Design review of a minibinder against a DUF3888 domain-containing protein

The target was a DUF3888 domain-containing protein from Paenibacillaceae, possibly a single domain of it. Its modelled site combined aromatic loop residues, exposed backbone and several acidic side chains.

Target sequence: MKKIIIADFLTVALSLLSPMQSNAETSYHTPHEDSEELRLQDMLMNFLNPYMNDAVRDYYQRLLLEPPLVYPYFVDVVDSKRINGFRGFILSITLDVTPVVGSHISVGEDRLTFEISAGPEVKLVNYTHLKTYELPPHWQDIVKKPVK

Starting 64-residue binder: MNPNSREGRIARMEKLRAKFYKKWLELGGKEIEDYSDQDKADLAEFPGFLEAFREDMRRVKAKQ

A model of the two together, with the target as the first chain:
Amino acid sequence: MKKIIIADFLTVALSLLSPMQSNAETSYHTPHEDSEELRLQDMLMNFLNPYMNDAVRDYYQRLLLEPPLVYPYFVDVVDSKRINGFRGFILSITLDVTPVVGSHISVGEDRLTFEISAGPEVKLVNYTHLKTYELPPHWQDIVKKPVK
Amino acid sequence: MNPNSREGRIARMEKLRAKFYKKWLELGGKEIEDYSDQDKADLAEFPGFLEAFREDMRRVKAKQ
């Protein structure tokens, strides 16, 4: 490998060492072993992924020139609830997501609440920005300047 | 540690990334048009990694 190529490689590799930390006080519902519960949760994350990406795109479009993405394997379930009484089929789920650009460079942490009902209908009912990560220098050109 | 926790998933992603870096280094900096069929098959394990990584490399080079 040529010396210049290795230097560029190390710069990229080092930029990916930023810790992806959750809030230590947030209690996530994380099944311990591969189980039917974990598989159903993962299936749900796959079905919700377009809605998570839409929500994140809508939030970040004012801040970034390129939309970040949510990968379903980097989503944490905070809570889920049945809204409309015993065996009612309006349910909500609250998720913490870590949107990324490039080679999984975190741009932030955000909390999303979706209401899910018959149809199927999936509605974003809350979006809370939790944390902003500083982008490395080679991604700074996607940060939008304030518009007057 | 719960392997399905956030920490466990980060460790799994770091392991997958290290495998990709090892393959990329083995390619020796050759251009995409010079990749063999075996190179392409090997890279199929890492969907999207090469494109994202080449964009990161391009951005780093452009800043120099």
């Amino acid at each position: 490998m040529k010396k210049i190529i290795i230097a560029d490689f190390l710069t990229v590799a080092l930029s990916l060492l930023s810790p992806m930390q959750s809030n230590a006080e947030t209690s996530y519902h994380t099944p311990h072993e591969d189980s039917e519960e974990l598989r159903l949760q993962d299936m749900l994350m796959n079905f919700l992924n377009p809605y998570m990406n839409d929500a994140v795109r809508d939030y970040y479009q004012r801040l970034l020139l390129e939309p970040p993405l949510v990968y379903p394997y980097f989503v944490d379930v905070v809570d889920s609830k049945r809204i409309n009484g015993f065996r009612g089929f309006i349910l909500s789920i609250t998720l913490d997501v870590t949107p990324v650009v490039g080679s999984h460079i975190s741009v932030g942490e955000d909390r999303l609440t979706f209401e899910i009902s018959a149809g199927p209908e999936v509605k974003l009912v809350n979006y809370t920005h939790l944390k902003t990560y500083e982008l490395p220098p080679h991604w700074q050109d996607i940060v939008k300047k304030p518009v007057k | 540690m719960n392997p399905n926790s956030r920490e466990g998933r980060i460790a799994r992603m770091e392991k997958l990334r290290a495998k990709f870096y090892k393959k990329w280094l083995e390619l020796g900096g050759k251009e995409i048009e010079d990749y063999s069929d075996q190179d392409k098959a090997d890279l199929a394990e890492f969907p999207g990694f090469l494109e994202a990584f080449r964009e990161d490399m391009r951005r780093v080079k452009a800043k120099q």

All structures and outcomes were computed predictions, not measurements. Each trial mutated the baseline, the best binder up to that point.

Trial 1 changed R to E at position 6 and L to A at position 25, both in helix 1. R6 had formed salt bridges with target D76 and E109, while L25 touched target F9. The resulting binder was predicted to be looser than the baseline. It had no reliable pose, possibly because glutamate repelled those acids.

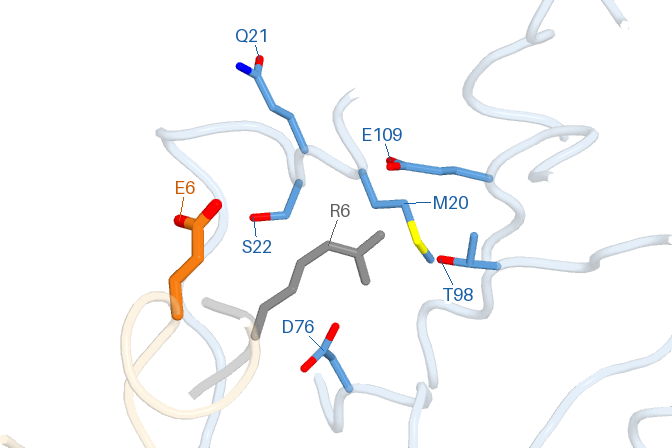
R to E at position 6, overlaid on the earlier pose near target D76, T98 and E109, with the old side chain gray, the new orange and target residues blue. Each close-up shows one of several predicted models, with close polar atoms joined by dashes; the text follows the consensus of the predictions, so the two can differ.

Trial 2 changed R to Y at position 59 and V to L at position 60, in helix 3. R59 had paired with target E66 and D141, and V60 touched target D8, T11 and H138. The predicted consequence was weakened binding. No dependable complex emerged, but tyrosine could not have replaced the salt bridges.

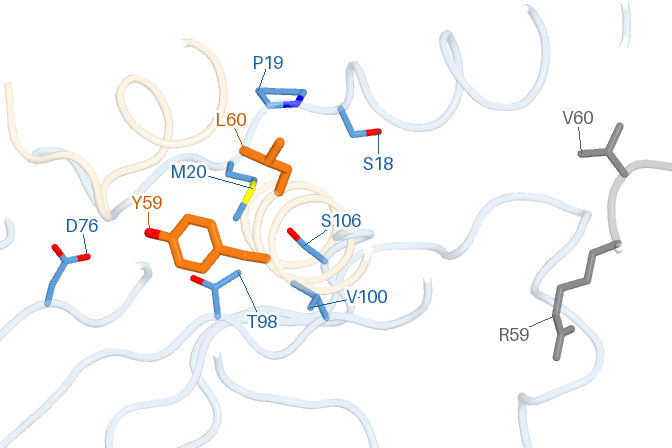
R to Y at position 59 and V to L at position 60, overlaid on the earlier pose, with target M20, D76 and T98.

Trial 3 changed G to S at position 29 and K to L at position 63. Loop residue G29 had grazed target M1 and I5, and K63 lay against target P137 and H138. The swap left a weaker predicted binder. Its placement was too uncertain to explain why.

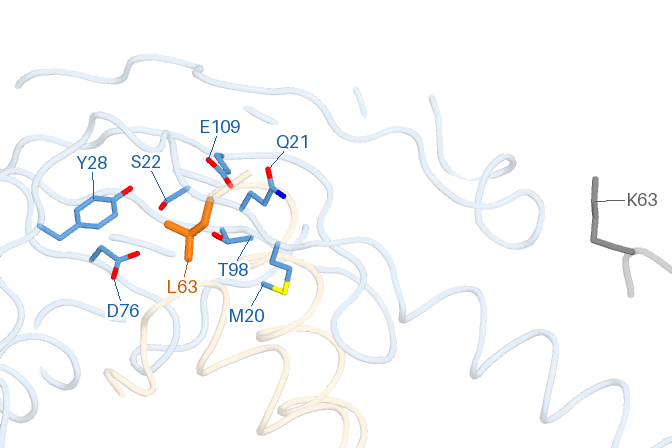
K to L at position 63, overlaid on the earlier pose, with target M20, Y28 and D76.

Trial 4 combined R to E at position 6, beside the target's acids, with D to N at position 56. D56 had hydrogen-bonded to target S103 and W139. Modelling indicated impaired binding. No pose was trustworthy, and the repeated charge reversal obscured any effect of asparagine.

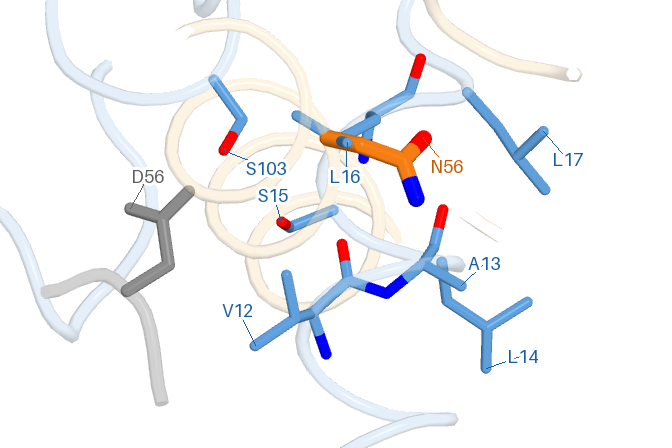
D to N at position 56, overlaid on the earlier pose, with target V12 and S103.

Trial 5 changed D to H at position 56 and M to H at position 57. Next to the D56 hydrogen bonds, M57 had touched target D8, F9 and V12. This binder was computed to be looser than the baseline. It lacked a settled pose, and the two rings may have fitted poorly.

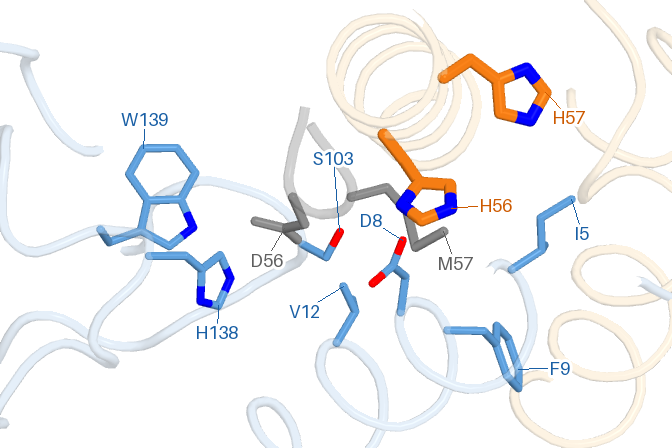
D to H at position 56 and M to H at position 57, overlaid on the earlier pose, with target F9, S103 and W139.

Trial 6 changed G to A at position 8 and I to R at position 10, in helix 1. G8 had no steady contact, and I10 rested on target M20 and F74. The predicted consequence was greatly strengthened binding, and both mutations were kept. R10 retained that packing and added a hydrogen bond to target S106. Among other shifts, binder F46 replaced M13 against target Y73. Alanine may also have stabilized the helix, so the credit could not be assigned.

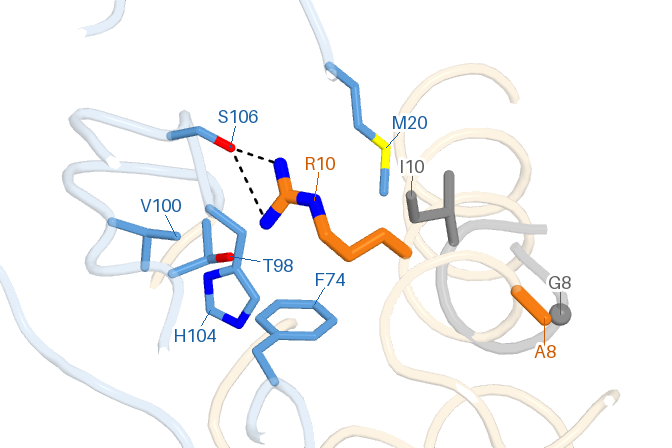
I to R at position 10 and G to A at position 8, with target M20, F74 and S106.

Trial 7 changed E to K at position 7, which had grazed target S22, and R to L at position 10, which had contacted target M20, F74 and S106. The swap left a stronger predicted binder, the new baseline. L10 sat against target F74 and T98, K7 brushed target D76, and binder R6 gained contacts with target D96 and V97. Either leucine's nonpolar fit or lysine's charge near an acid could have helped.

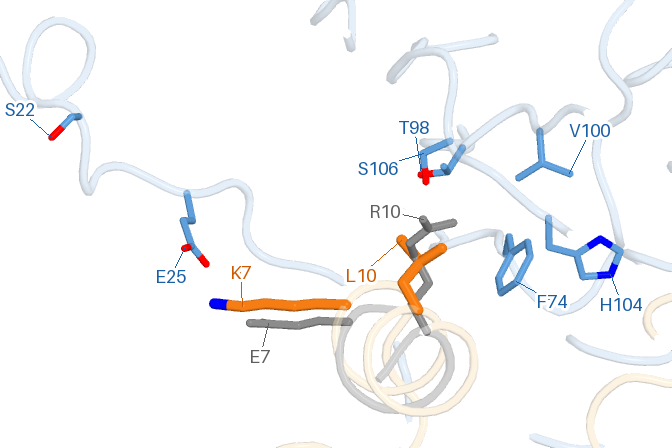
R to L at position 10 and E to K at position 7, with target S22, F74 and T98.

Trial 8 changed R to L at position 17 and D to L at position 56. R17 had hydrogen-bonded to the backbone of target S103 and H104, and D56 to target S103, H138 and W139. Modelling indicated severely impaired binding. No reliable pose remained, plausibly because leucine side chains cannot make such bonds.

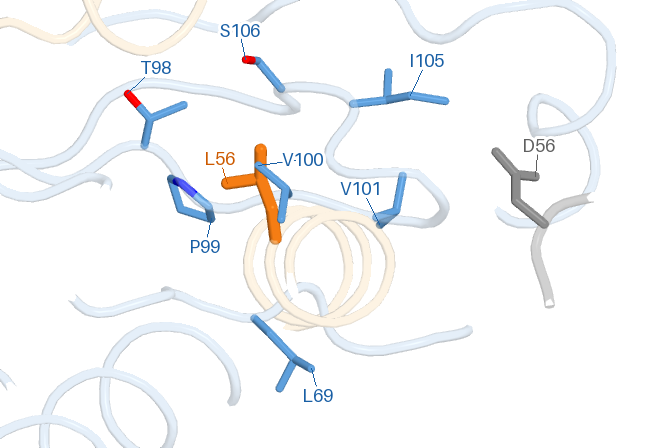
D to L at position 56, overlaid on the earlier pose, with target V100, I105 and S106.

Trial 9 changed N to M at position 4 and R to H at position 17. Loop residue N4 had bonded to the target backbone at P31 and H32, as R17 had at S103 and H104. The result was a much looser predicted binder. Its pose was uncertain, but methionine lacks the amide, and histidine may have been too short.

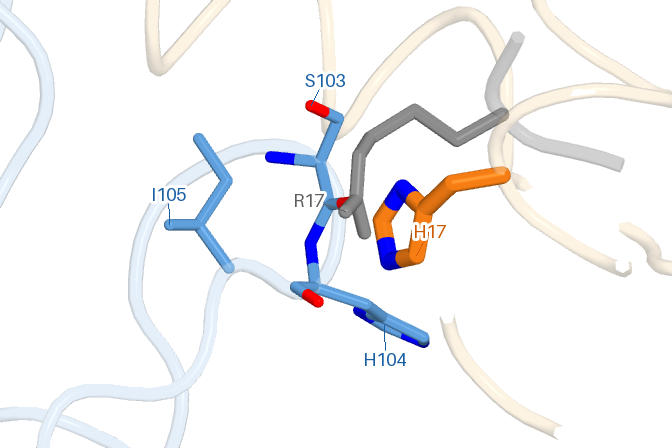
R to H at position 17, overlaid on the earlier pose, with target S103, H104 and I105.

Trial 10 changed R to Y at position 6 and F to L at position 53. Besides its salt bridges, R6 had hydrogen-bonded to target Y28, D96 and T98, while F53 touched target S103. The computed consequence was greatly weakened binding. The binder could not be placed reliably, and loss of the arginine network was a likely contributor.

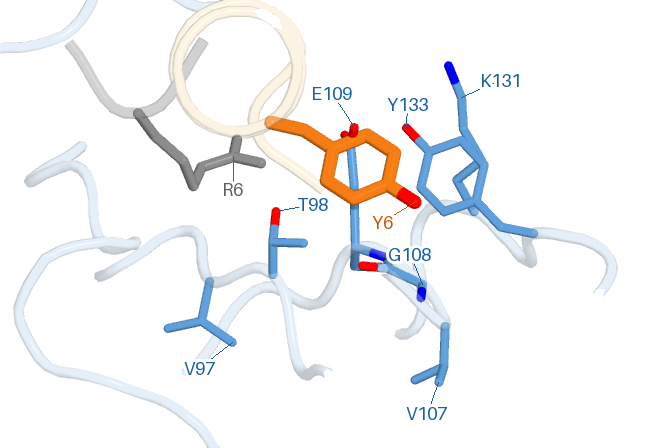
R to Y at position 6, overlaid on the earlier pose, with target V97, T98 and E109.

Trial 11 changed R to F at position 6, within that same network, and V to Q at position 60, which had touched target H138. The swap left a far weaker predicted binder. Q60 still met H138, but F6 touched only target F74, pointing to the lost salt bridges and hydrogen bonds.

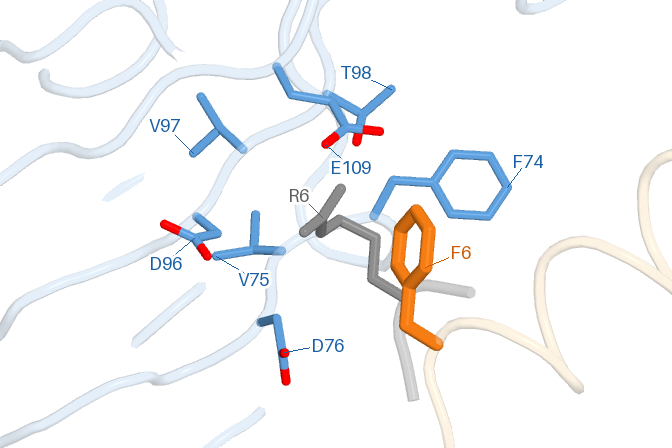
R to F at position 6, with target F74, D76 and E109.

Trial 12 changed L to Q at position 10 and K to L at position 63. L10 had contacted target F74 and T98, and K63 target H138 and D141. Modelling indicated severely impaired binding. Q10 kept its packing and hydrogen-bonded to T98, whereas L63 lay on target P137 and H138 without the D141 salt bridge. That loss may have mattered, as may the contacts lost by binder R6 and R17.

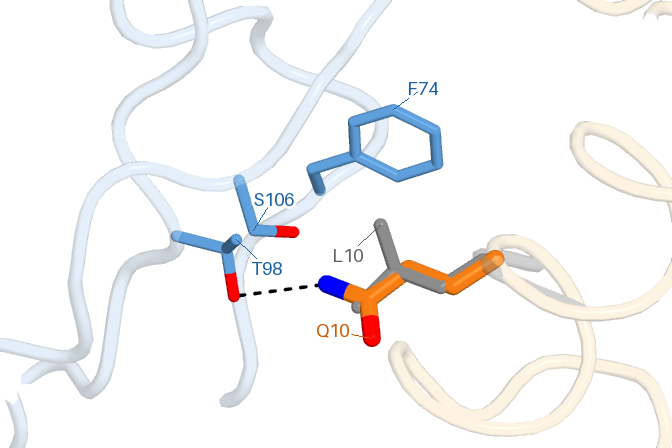
L to Q at position 10, with target F74, T98 and S106.

Trial 13 changed D to E at position 56, the partner of target S103, H138 and W139, and V to K at position 60, beside target H138. This binder was predicted to be about as tight as the baseline, which stayed in place. E56 kept the hydrogen bonds while K60 only grazed H138, suggesting that either acid could serve at position 56.

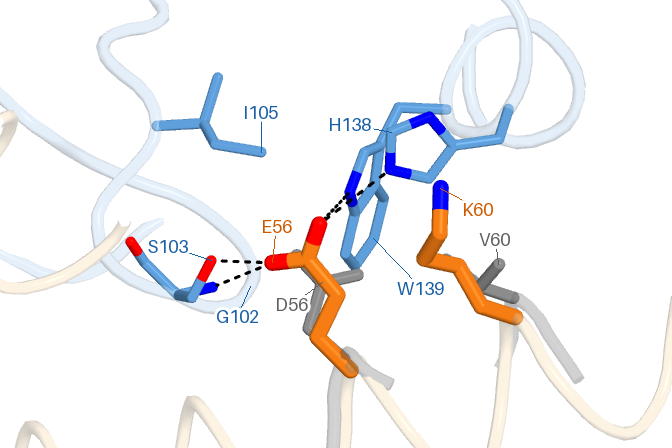
D to E at position 56 and V to K at position 60, with target S103, H138 and W139.

Trial 14 changed Y to L at position 35, in a loop, and L to P at position 50, early in helix 3. Neither residue had steadily touched the target. The predicted consequence was strengthened binding, and both mutations were carried forward. The new residues made no steady contact either, although binder R9 gained a hydrogen bond to the backbone of target Y73. Any benefit was presumably indirect.

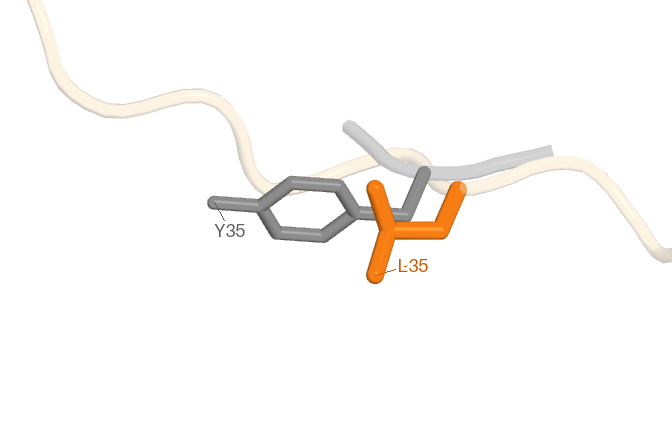
Y to L at position 35, with no target residue near enough to draw.

Trial 15 changed K to Y at position 7, which had brushed target D76, and F to K at position 53, which had rested on target S103. The swap left a far weaker predicted binder. Y7 reached target P19, N23 and E109, and K53 still touched S103, but binder D56 lost its bonds to target H138 and W139. The nearby lysine may have diverted that aspartate.

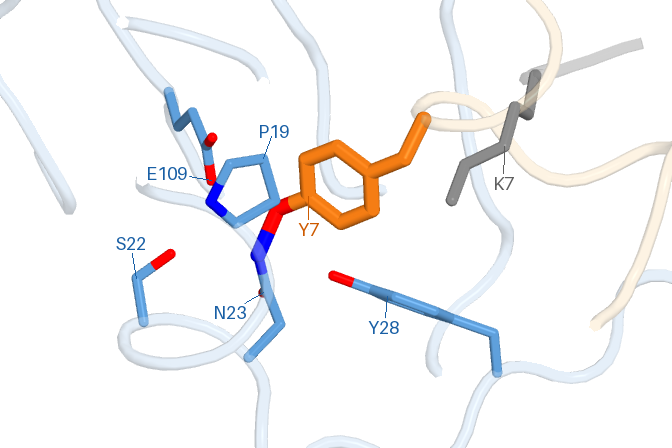
K to Y at position 7, with target P19, N23 and E109.

Trial 16 changed N to M at position 4 and R to T at position 17, both of which had hydrogen-bonded to target backbone. Modelling indicated impaired binding. M4 lay against target E33 and L38, and T17 bonded to target S103. These contacts apparently did not make up for the lost backbone bonds.

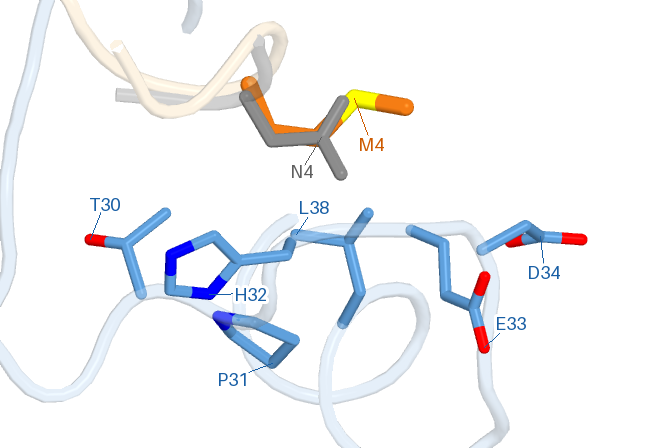
N to M at position 4, with target P31, H32, E33 and L38.

Trial 17 changed F to Y at position 46 and R to G at position 59. Loop residue F46 had touched target Y73 and F74, and R59 target E66, W139 and D141. The resulting binder was predicted to be much looser than the baseline. No credible pose emerged, perhaps because glycine removed the salt bridges and loosened helix 3.

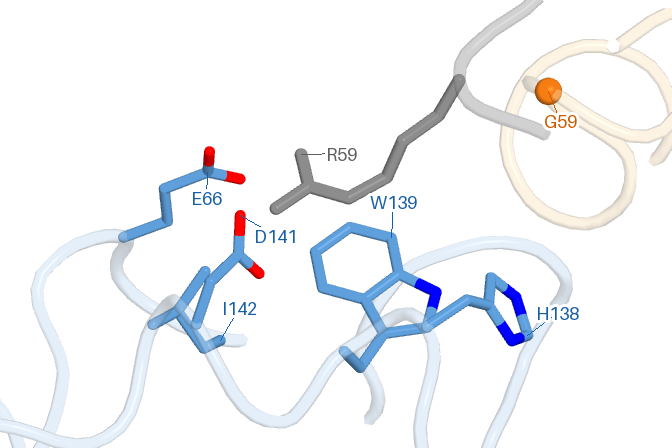
R to G at position 59, overlaid on the earlier pose, with target E66, W139 and D141.

The best design came from trial 14 and was predicted to bind far better than the start. Its new residues were K7, A8, L10, L35 and P50.

Final sequence: MNPNSRKARLARMEKLRAKFYKKWLELGGKEIEDLSDQDKADLAEFPGFPEAFREDMRRVKAKQ

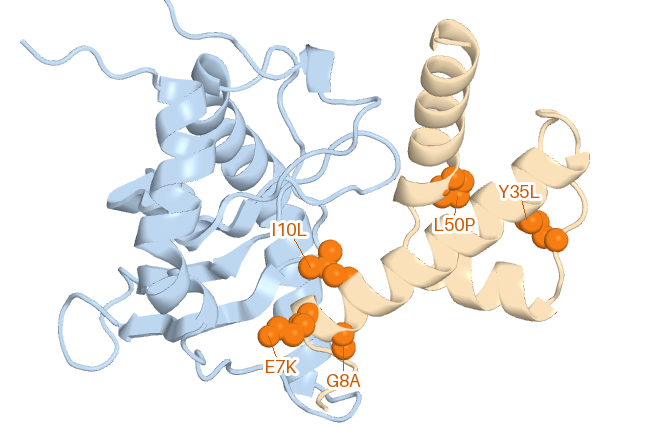
The final complex, with the target pale blue, the binder pale orange and the changed side chains as orange spheres.

Because mutations came in pairs, single-position preferences remained inferences. Around helix 1, the predictions favored arginine at position 6 against target D76 and E109, a side chain such as leucine at 10 to cover target F74, and asparagine at 4 and arginine at 17 to bond with exposed target backbone. Further along, they favored phenylalanine at 46 and 53, an acid at 56 for target S103, H138 and W139, and positive charges at 59 and 63 for the acidic patch of target E66 and D141. They favored exploring positions outside these networks, and avoiding mutations that stripped their charges or hydrogen bonds, even in exchange for new packing.